Fitting a nanobody to a DUF3630 protein from Colwellia

How can a binder cover exposed nonpolar side chains while satisfying the polar groups that lie between them? This site on a DUF3630 domain-containing protein from Colwellia poses that problem. Its helices present valine, methionine and alanine, while the neighbouring strands and loops mix aromatic rings with amides, charges and accessible backbone. All structures and binding outcomes here come from computer prediction, and none is a laboratory measurement.

The target sequence is: MLSKQHTINLISTIDNQITITFNTEWFQEDISTLSQLILSKIFHHQLKEKIIGADRENLRFTWQASEFLLNFDYYSQSCWVNAHDEVSQMTIPALHELLTASSSQ

The starting nanobody is: QVQLVESGGGLVQPGGSLRLSCAASGFTEEIESYYWVRQAPGKGPEWLSHMLLRIGYIKYTDSVKGRFTISRDNAKNTLYLQMNSLKPDDTAVYYCVAATSPPEIKRYWGQGTQVTVSS

Modelled complex:
Amino acid sequence: MLSKQHTINLISTIDNQITITFNTEWFQEDISTLSQLILSKIFHHQLKEKIIGADRENLRFTWQASEFLLNFDYYSQSCWVNAHDEVSQMTIPALHELLTASSSQ
Amino acid sequence: QVQLVESGGGLVQPGGSLRLSCAASGFTEEIESYYWVRQAPGKGPEWLSHMLLRIGYIKYTDSVKGRFTISRDNAKNTLYLQMNSLKPDDTAVYYCVAATSPPEIKRYWGQGTQVTVSS
């Protein structure tokens, strides 16, 4: 069986949150694949926790001594990253640049 | 013993310049980021700038952008804050903060150095 391939459509920052959209509609069972698609771009991240709720999944991870949540809301078809604490908000622009960059040395 | 030691504070007239130093020692884990933070009397901390060492990213808050410059001497493990065009509103205790990640994020603070901008 061929699985549907998801790709990232748009990455934008609104109110210091990174909003991510995908090319195709996704379902709750796709979240593990979608999270891997995103997190694989974040070199040297460390996944700390995964919380699965009724309508949402939250993945807490660290990167560059900052702490973030990668969030999925199935009902609204939304995906976003926010800082877990106020200090980590300072690192959001750098994370956005990483997610949109083609390469870095 | 992990230590961050700030120095270079003092009294300066408006429009003047100061260079703060922060010497880091005793770290057994890799430092991933540095911050400069200031706290004026009766106010909460203001996070002025940060440097992400692994990727070389630097950011400043708007109140100091263009006037303050963060830099680092890799050989001496020393962080600097060059402060130009100082204003009375810059009067505060200035702290260096270093952060490490594995296995948990830890943020270490120096003792602070007083900067006073006054005629």
């Amino acid at each position: 069986m061929l699985s549907k391939q998801h790709t990232i459509n748009l990455i934008s920052t609104i109110d210091n949150q990174i909003t991510i959209t995908f090319n195709t509609e996704w379902f709750q069972e796709d979240i593990s694949t979608l999270s891997q698609l995103i997190l694989s771009k974040i070199f040297h991240h460390q996944l700390k926790e995964k919380i699965i709720g009724a309508d949402r999944e939250n993945l807490r991870f660290t990167w560059q001594a900052s702490e973030f949540l990668l969030n999925f809301d199935y009902y609204s078809q939304s995906c976003w990253v926010n800082a877990h604490d106020e200090v980590s908000q300072m690192t959001i622009p750098a994370l956005h640049e990483l997610l949109t960059a083609s390469s870095s040395q | 013993q992990v230590q961050l030691v700030e120095s270079g504070g003092g009294l300066v007239q408006p429009g003047g310049s100061l260079r703060l130093s922060c010497a880091a020692s005793g770290f057994t884990e890799e430092i991933e980021s540095y911050y400069w933070v200031r706290q004026a009397p009766g106010k909460g901390p203001e996070w002025l700038s940060h440097m992400l060492l692994r990727i070389g990213y630097i950011k400043y808050t708007d109140s100091v952008k263009g006037r303050f410059t963060i830099s680092r001497d890799n050989a001496k493990n020393t962080l600097y804050l060059q402060m130009n065009s100082l204003k009375p509103d810059d009067t505060a205790v200035y702290y260096c903060v270093a952060a490490t990640s594995p296995p948990e994020i830890k943020r270490y603070w120096g003792q602070g150095t007083q900067v006073t901008v006054s005629s």

Residues are numbered sequentially along each chain, with no antibody numbering scheme. The nanobody meets the target through its binding loops, CDR1, CDR2 and CDR3, and its framework residue W47. Each trial makes a change to the parent, meaning the best design so far, and is judged against it.

What does Y57M do in CDR2? The variant is expected to be a far weaker binder, so the parent stays. Binder Y57 rests against target A94 in a helix, and with methionine there the nanobody has no reliable predicted placement. A flat ring may cover the small alanine better than a flexible chain can.

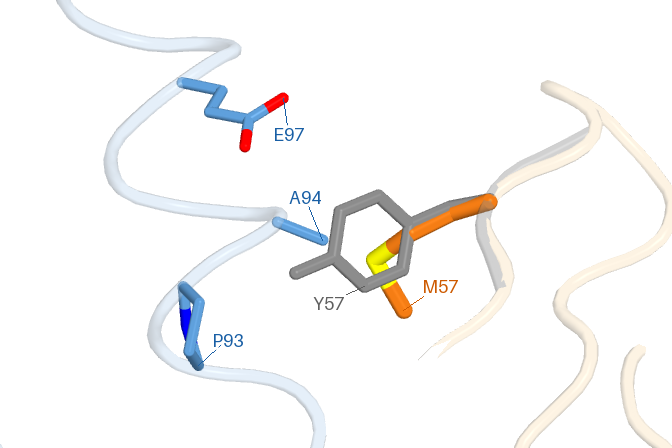
Y57M is laid onto the parent's pose near target P93, A94 and E97, with the old side chain gray, the new one orange and target residues blue. Each close-up shows one of several predicted models, with close polar atoms joined by dashes; only those that persist from model to model count as bonds in the text.

How does S101R fare in CDR3? A weaker binder is expected, and serine stays. Binder S101 hydrogen-bonds to the backbone of target A65, whereas the arginine variant cannot be placed with confidence. Arginine may be too long for a position so near the target's main chain.

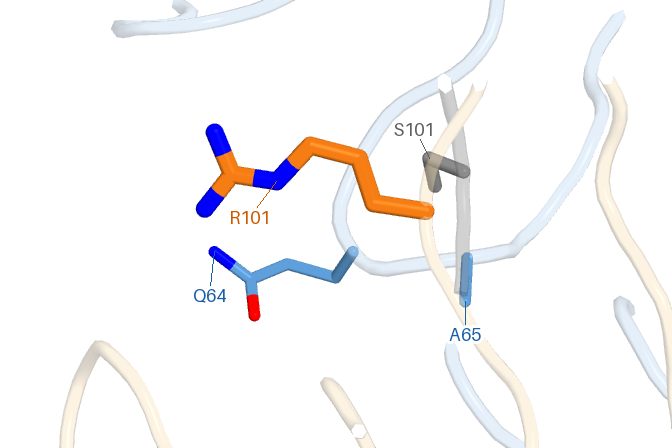
S101R is shown with target Q64 and A65.

Does moving a branch point with L53I matter in CDR2? Predicted binding is about the same, and the change is left behind. Both side chains only graze target Q64, which probably explains the indifference. Binder E32 gains contact with that glutamine, to no clear benefit.

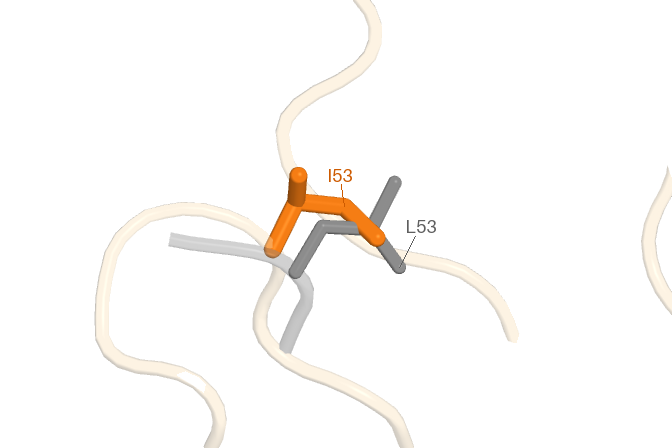
L53I is shown with no target residue near enough to draw.

What happens when R54G removes a CDR2 side chain? This variant is expected to bind about as well as the parent, which is retained. Binder R54 lies against target H44 and Q64, while glycine just brushes Q64. The arginine's contacts apparently bring little net gain.

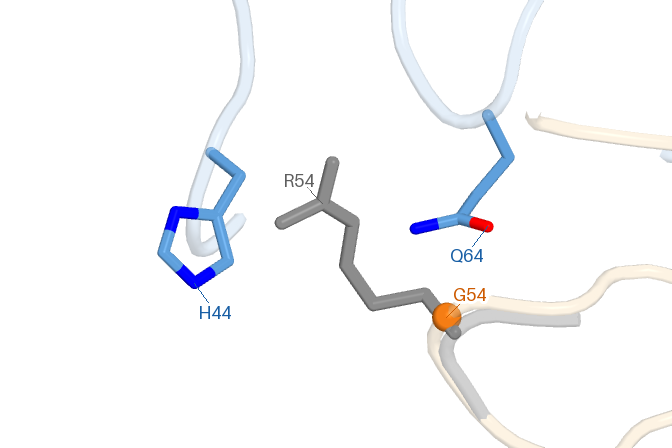
R54G is shown beside target H44 and Q64.

What follows from S33R in CDR1? It is expected to give a much weaker binder and is dropped. Binder S33 lightly touches the target loop at Q64 and A65, and the variant has no dependable pose. A likely reading is that serine occupies a space too tight for a large charged group, so light contact need not mean spare room.

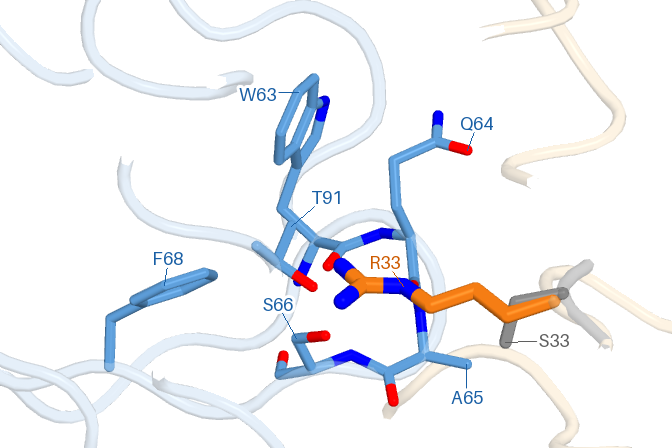
S33R is laid onto the parent's pose among target W63, Q64, A65, S66, F68 and T91.

How does Y35N affect CDR1? Expected binding is essentially unchanged, and tyrosine stays. Binder Y35 covers target V87 and M90, while asparagine scarcely reaches M90. Binder W47 also loses target M90, and binder R107 loses its salt bridge to target D85. New hydrogen bonds, from binder H50 to target T91 and from R107 to the target's A65 backbone, may compensate.

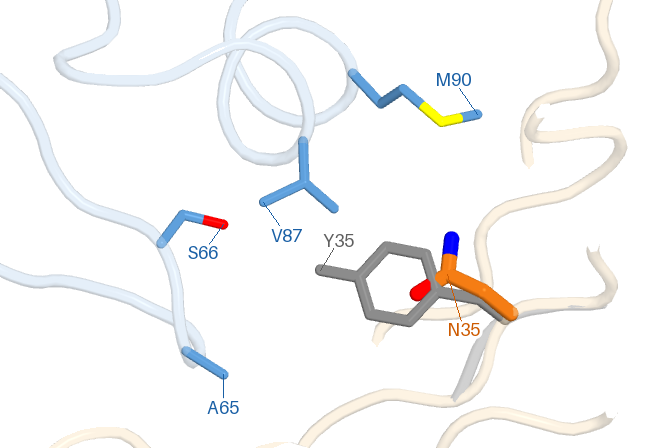
Y35N is shown with target A65, S66, V87 and M90.

What does R54L do in CDR2? The variant is expected to be a stronger binder and becomes the parent. Leucine keeps the arginine's contacts with target H44 and Q64 and adds target F43. Binder I55 now reaches F43 too, and binder E32 settles against Q64. A compact, uncharged side chain seems to suit these loops better than arginine, while offering surface that glycine lacks.

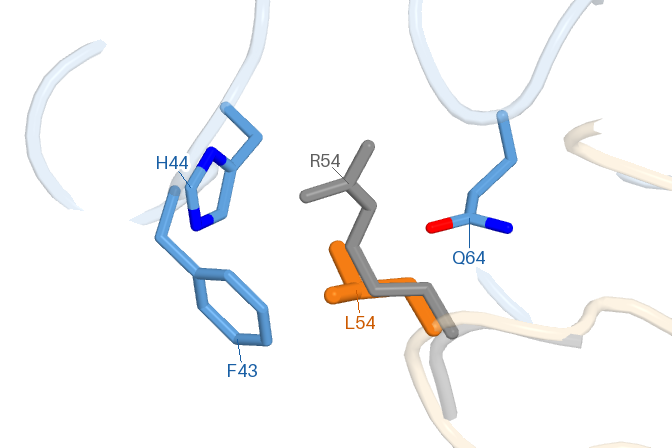
R54L is shown with target F43, H44 and Q64.

What comes of P102Y in CDR3? A stronger binder is expected, and the change is carried forward. Tyrosine, like proline, only skims target Q46, so its own contacts do not explain the gain. Neighbouring binder S101 acquires a hydrogen bond to Q46, perhaps because removing proline's backbone constraint lets the loop adjust.

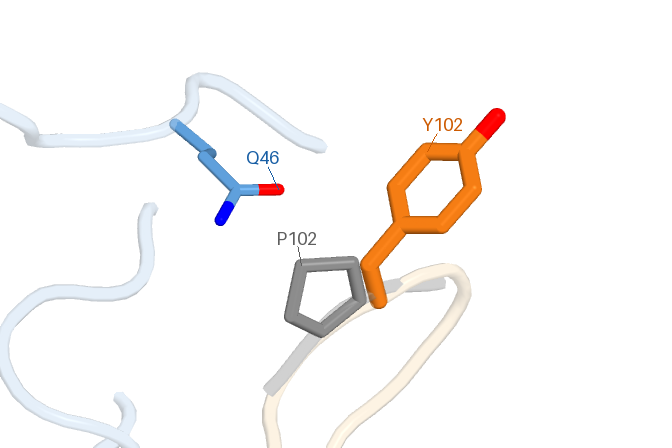
P102Y is shown beside target Q46.

How does shortening a CDR3 side chain with I105V turn out? This design is expected to be a stronger binder and takes over as parent. Binder I105 touches target T62, A65, S66 and E67, and valine keeps only T62 and A65. Elsewhere, binder S33 gains a hydrogen bond to the backbone of target Q64, the backbone of binder L54 bonds to that same residue, and binder L52 meets target W63. The smaller side chain may let the other loops seat more closely.

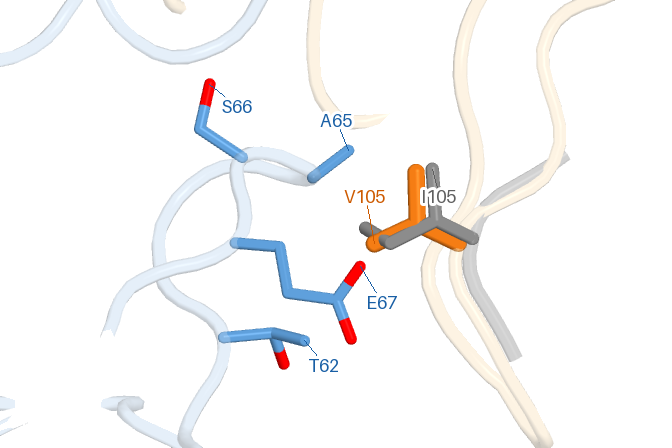
I105V is shown with target T62, A65, S66 and E67.

What if L54Q puts an amide in CDR2? Predicted binding holds about level, and leucine stays. Glutamine loses target F43 but keeps H44, Q64 and the backbone hydrogen bond. It adds another bond to target Q64, whose backbone also bonds to binder E32. Polar contacts apparently can substitute for the nonpolar contact with F43.

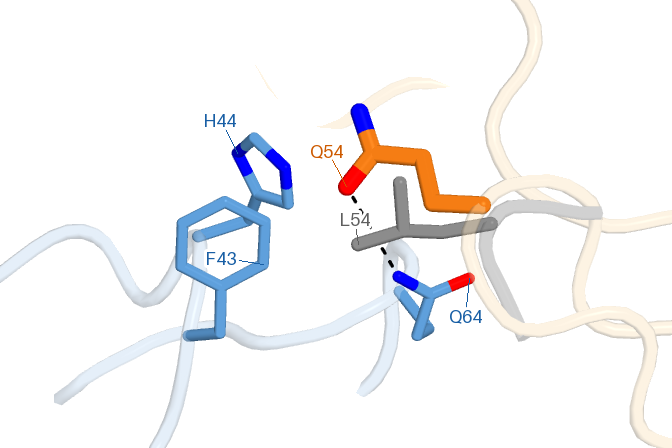
L54Q is shown near target F43, H44 and Q64.

How does R107Y fare in CDR3? It is expected to make a weaker binder and is not kept. In the parent, binder R107 forms a salt bridge with target D85, lies along V87 and hydrogen-bonds to S88. Tyrosine preserves only the V87 contact, and binder L52 loses target W63. The ring seems to replace arginine's nonpolar stem but not its charged tip.

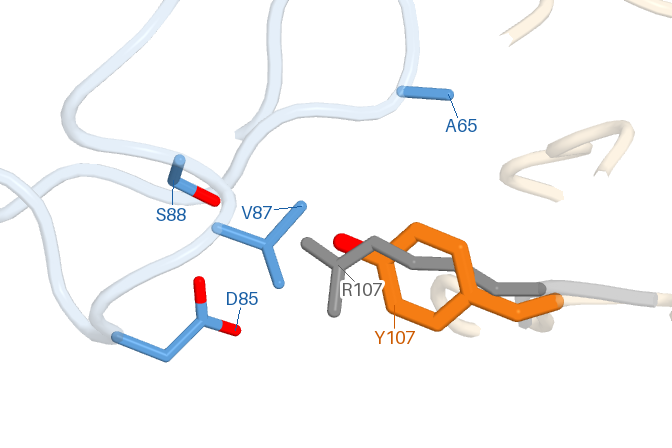
R107Y is shown with target A65, D85, V87 and S88.

What is the effect of E32D in CDR1? A far weaker binder is expected, so glutamate stays. Aspartate still touches target Q64 and A65 but lacks glutamate's hydrogen bond to the A65 backbone. Binder S101 bonds there instead, giving up target Q46 and K48, and binder S33 loses its bond to target Q64. Since the charge is unchanged, shorter reach is the likely cause of this disrupted network.

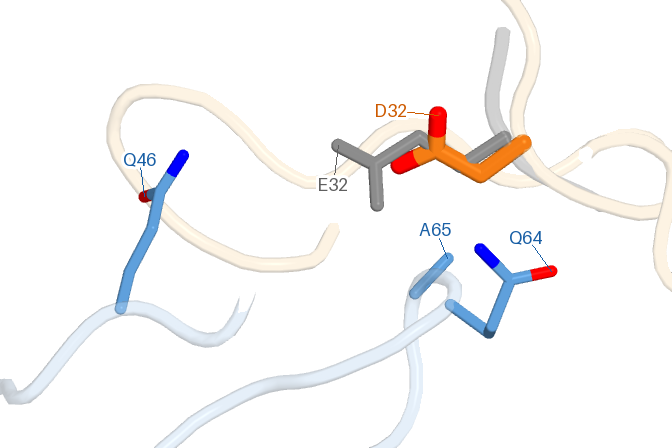
E32D is shown with target Q46, Q64 and A65.

What does reversing a CDR3 charge with R107D do? The variant is expected to be a much weaker binder and is set aside. Where arginine engages target D85, V87 and S88, aspartate yields no trustworthy pose. It is probably too short for those contacts, and D85 may repel it.

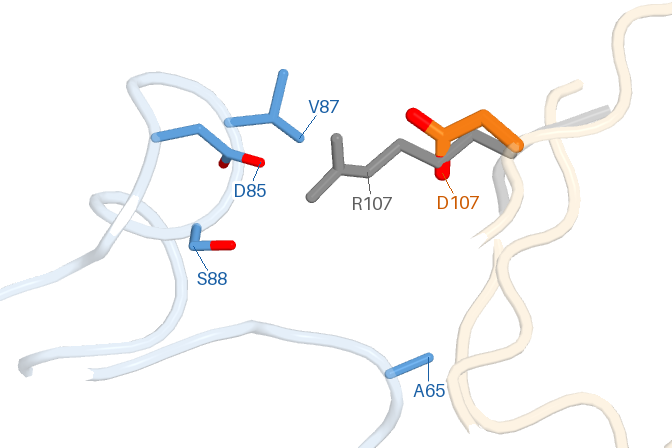
R107D is laid onto the parent's pose near target A65, D85, V87 and S88.

How does Y35N behave in the present parent? Here it is expected to give a weaker binder, and tyrosine stays. Asparagine again trades contact with target V87 and M90 for a faint touch on M90, and binder H50 again bonds to target T91. This time binder S33 loses its bond to target Q64 and binder L52 loses target W63. Both contacts arrived with I105V, which may explain why the same change cost nothing evident earlier.

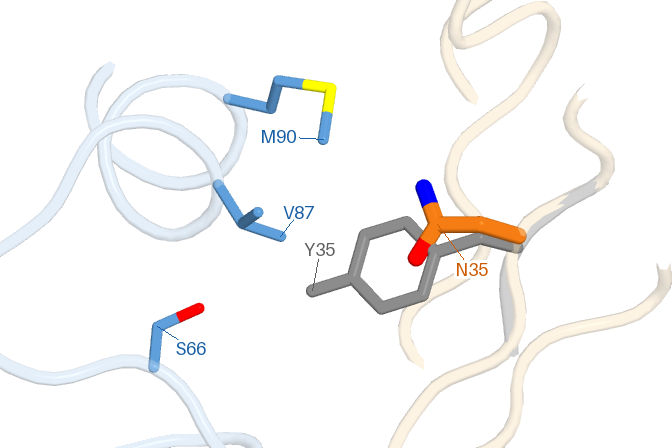
Y35N is shown beside target S66, V87 and M90.

What happens with R107L in CDR3? The expectation is a far weaker binder, and the parent stands. Leucine holds no consistent contact with the target, losing even V87 along with arginine's bonds to D85 and S88. Taken with tyrosine and aspartate, this suggests that the position needs both reach and a suitable polar tip.

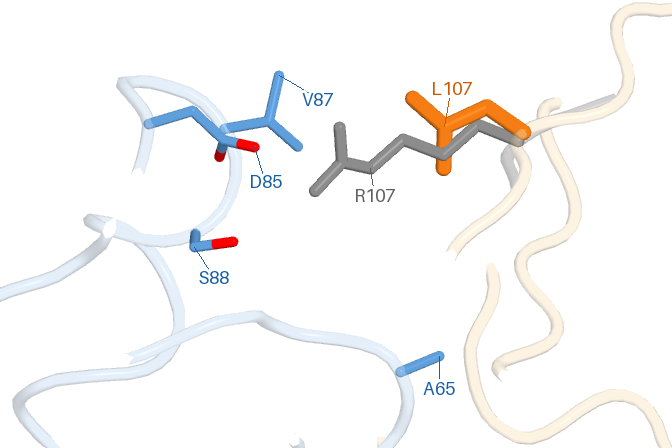
R107L is shown with target A65, D85, V87 and S88.

What does Y35I do in CDR1? It is expected to produce a weaker binder and is not adopted. Isoleucine only brushes target V87 and M90, which tyrosine covers. Binder K59 gains target P93, but binder S33 loses its bond to target Q64 and binder L52 parts from target W63. Since polar and nonpolar replacements both fall short in this parent, the ring's size and shape probably matter.

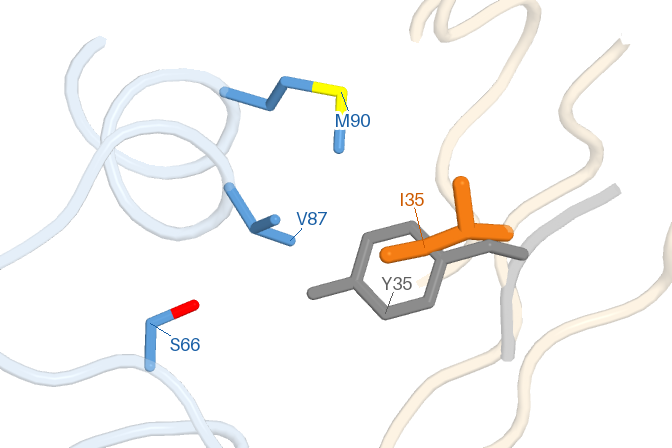
Y35I is shown with target S66, V87 and M90.

How does L52V turn out in CDR2? The variant is expected to be a much weaker binder, so leucine stays. Valine keeps target W63 and Q64 but exchanges T91 for A94. Binder L54 and I55 gain target W63 and A94 respectively, binder E32 trades packing against target A65 for a bond to the Q64 backbone, and binder S101 loses its backbone bond to target K48. The shorter side chain may shift the whole interface, though these exchanges do not readily explain so large a loss.

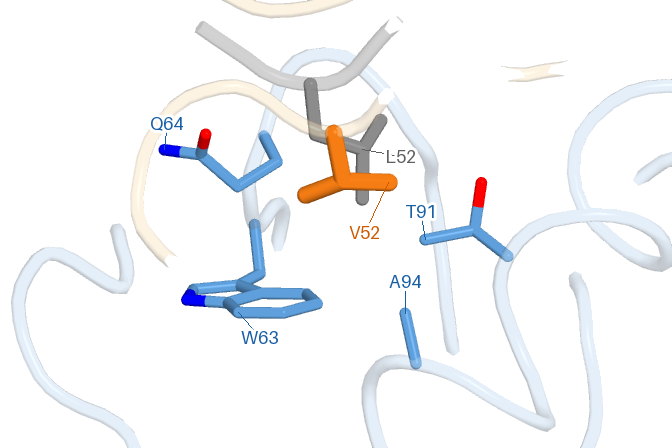
L52V is shown with target W63, Q64, T91 and A94.

The best design overall is R54L+P102Y+I105V. It is expected to be a far stronger binder than the starting nanobody, and its interface is predicted with moderate confidence.

Its sequence is: QVQLVESGGGLVQPGGSLRLSCAASGFTEEIESYYWVRQAPGKGPEWLSHMLLLIGYIKYTDSVKGRFTISRDNAKNTLYLQMNSLKPDDTAVYYCVAATSYPEVKRYWGQGTQVTVSS

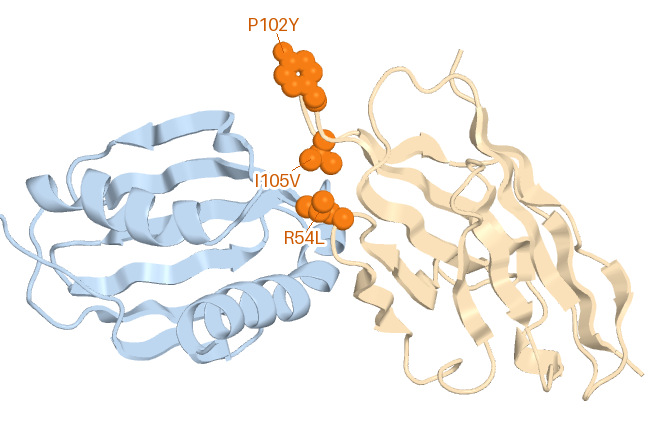
The whole final complex is shown with the target pale blue, the binder pale orange and side chains that differ from the start as orange spheres.

What does this target want from a binder? Around target Q64 and A65, the predictions favor hydrogen-bonding groups of well-matched length: glutamate at binder position 32 and small serines at 33 and 101. Against the target's helical surface they favor tyrosines at binder 35 and 57, with leucine at 52 spanning target W63 and T91. Arginine at binder 107 suits the charge, nonpolar surface and hydroxyl of target D85, V87 and S88.

The predictions also favor leucine or glutamine at binder 54, tyrosine over proline at 102, and valine over isoleucine at 105. They argue against arginine at 33 or 101, shortening 32 or 52, removing the ring at 57, and placing a short or acidic side chain at 107. The ring at 35 is best kept too, because a change tolerated in one parent can weaken predicted binding in another.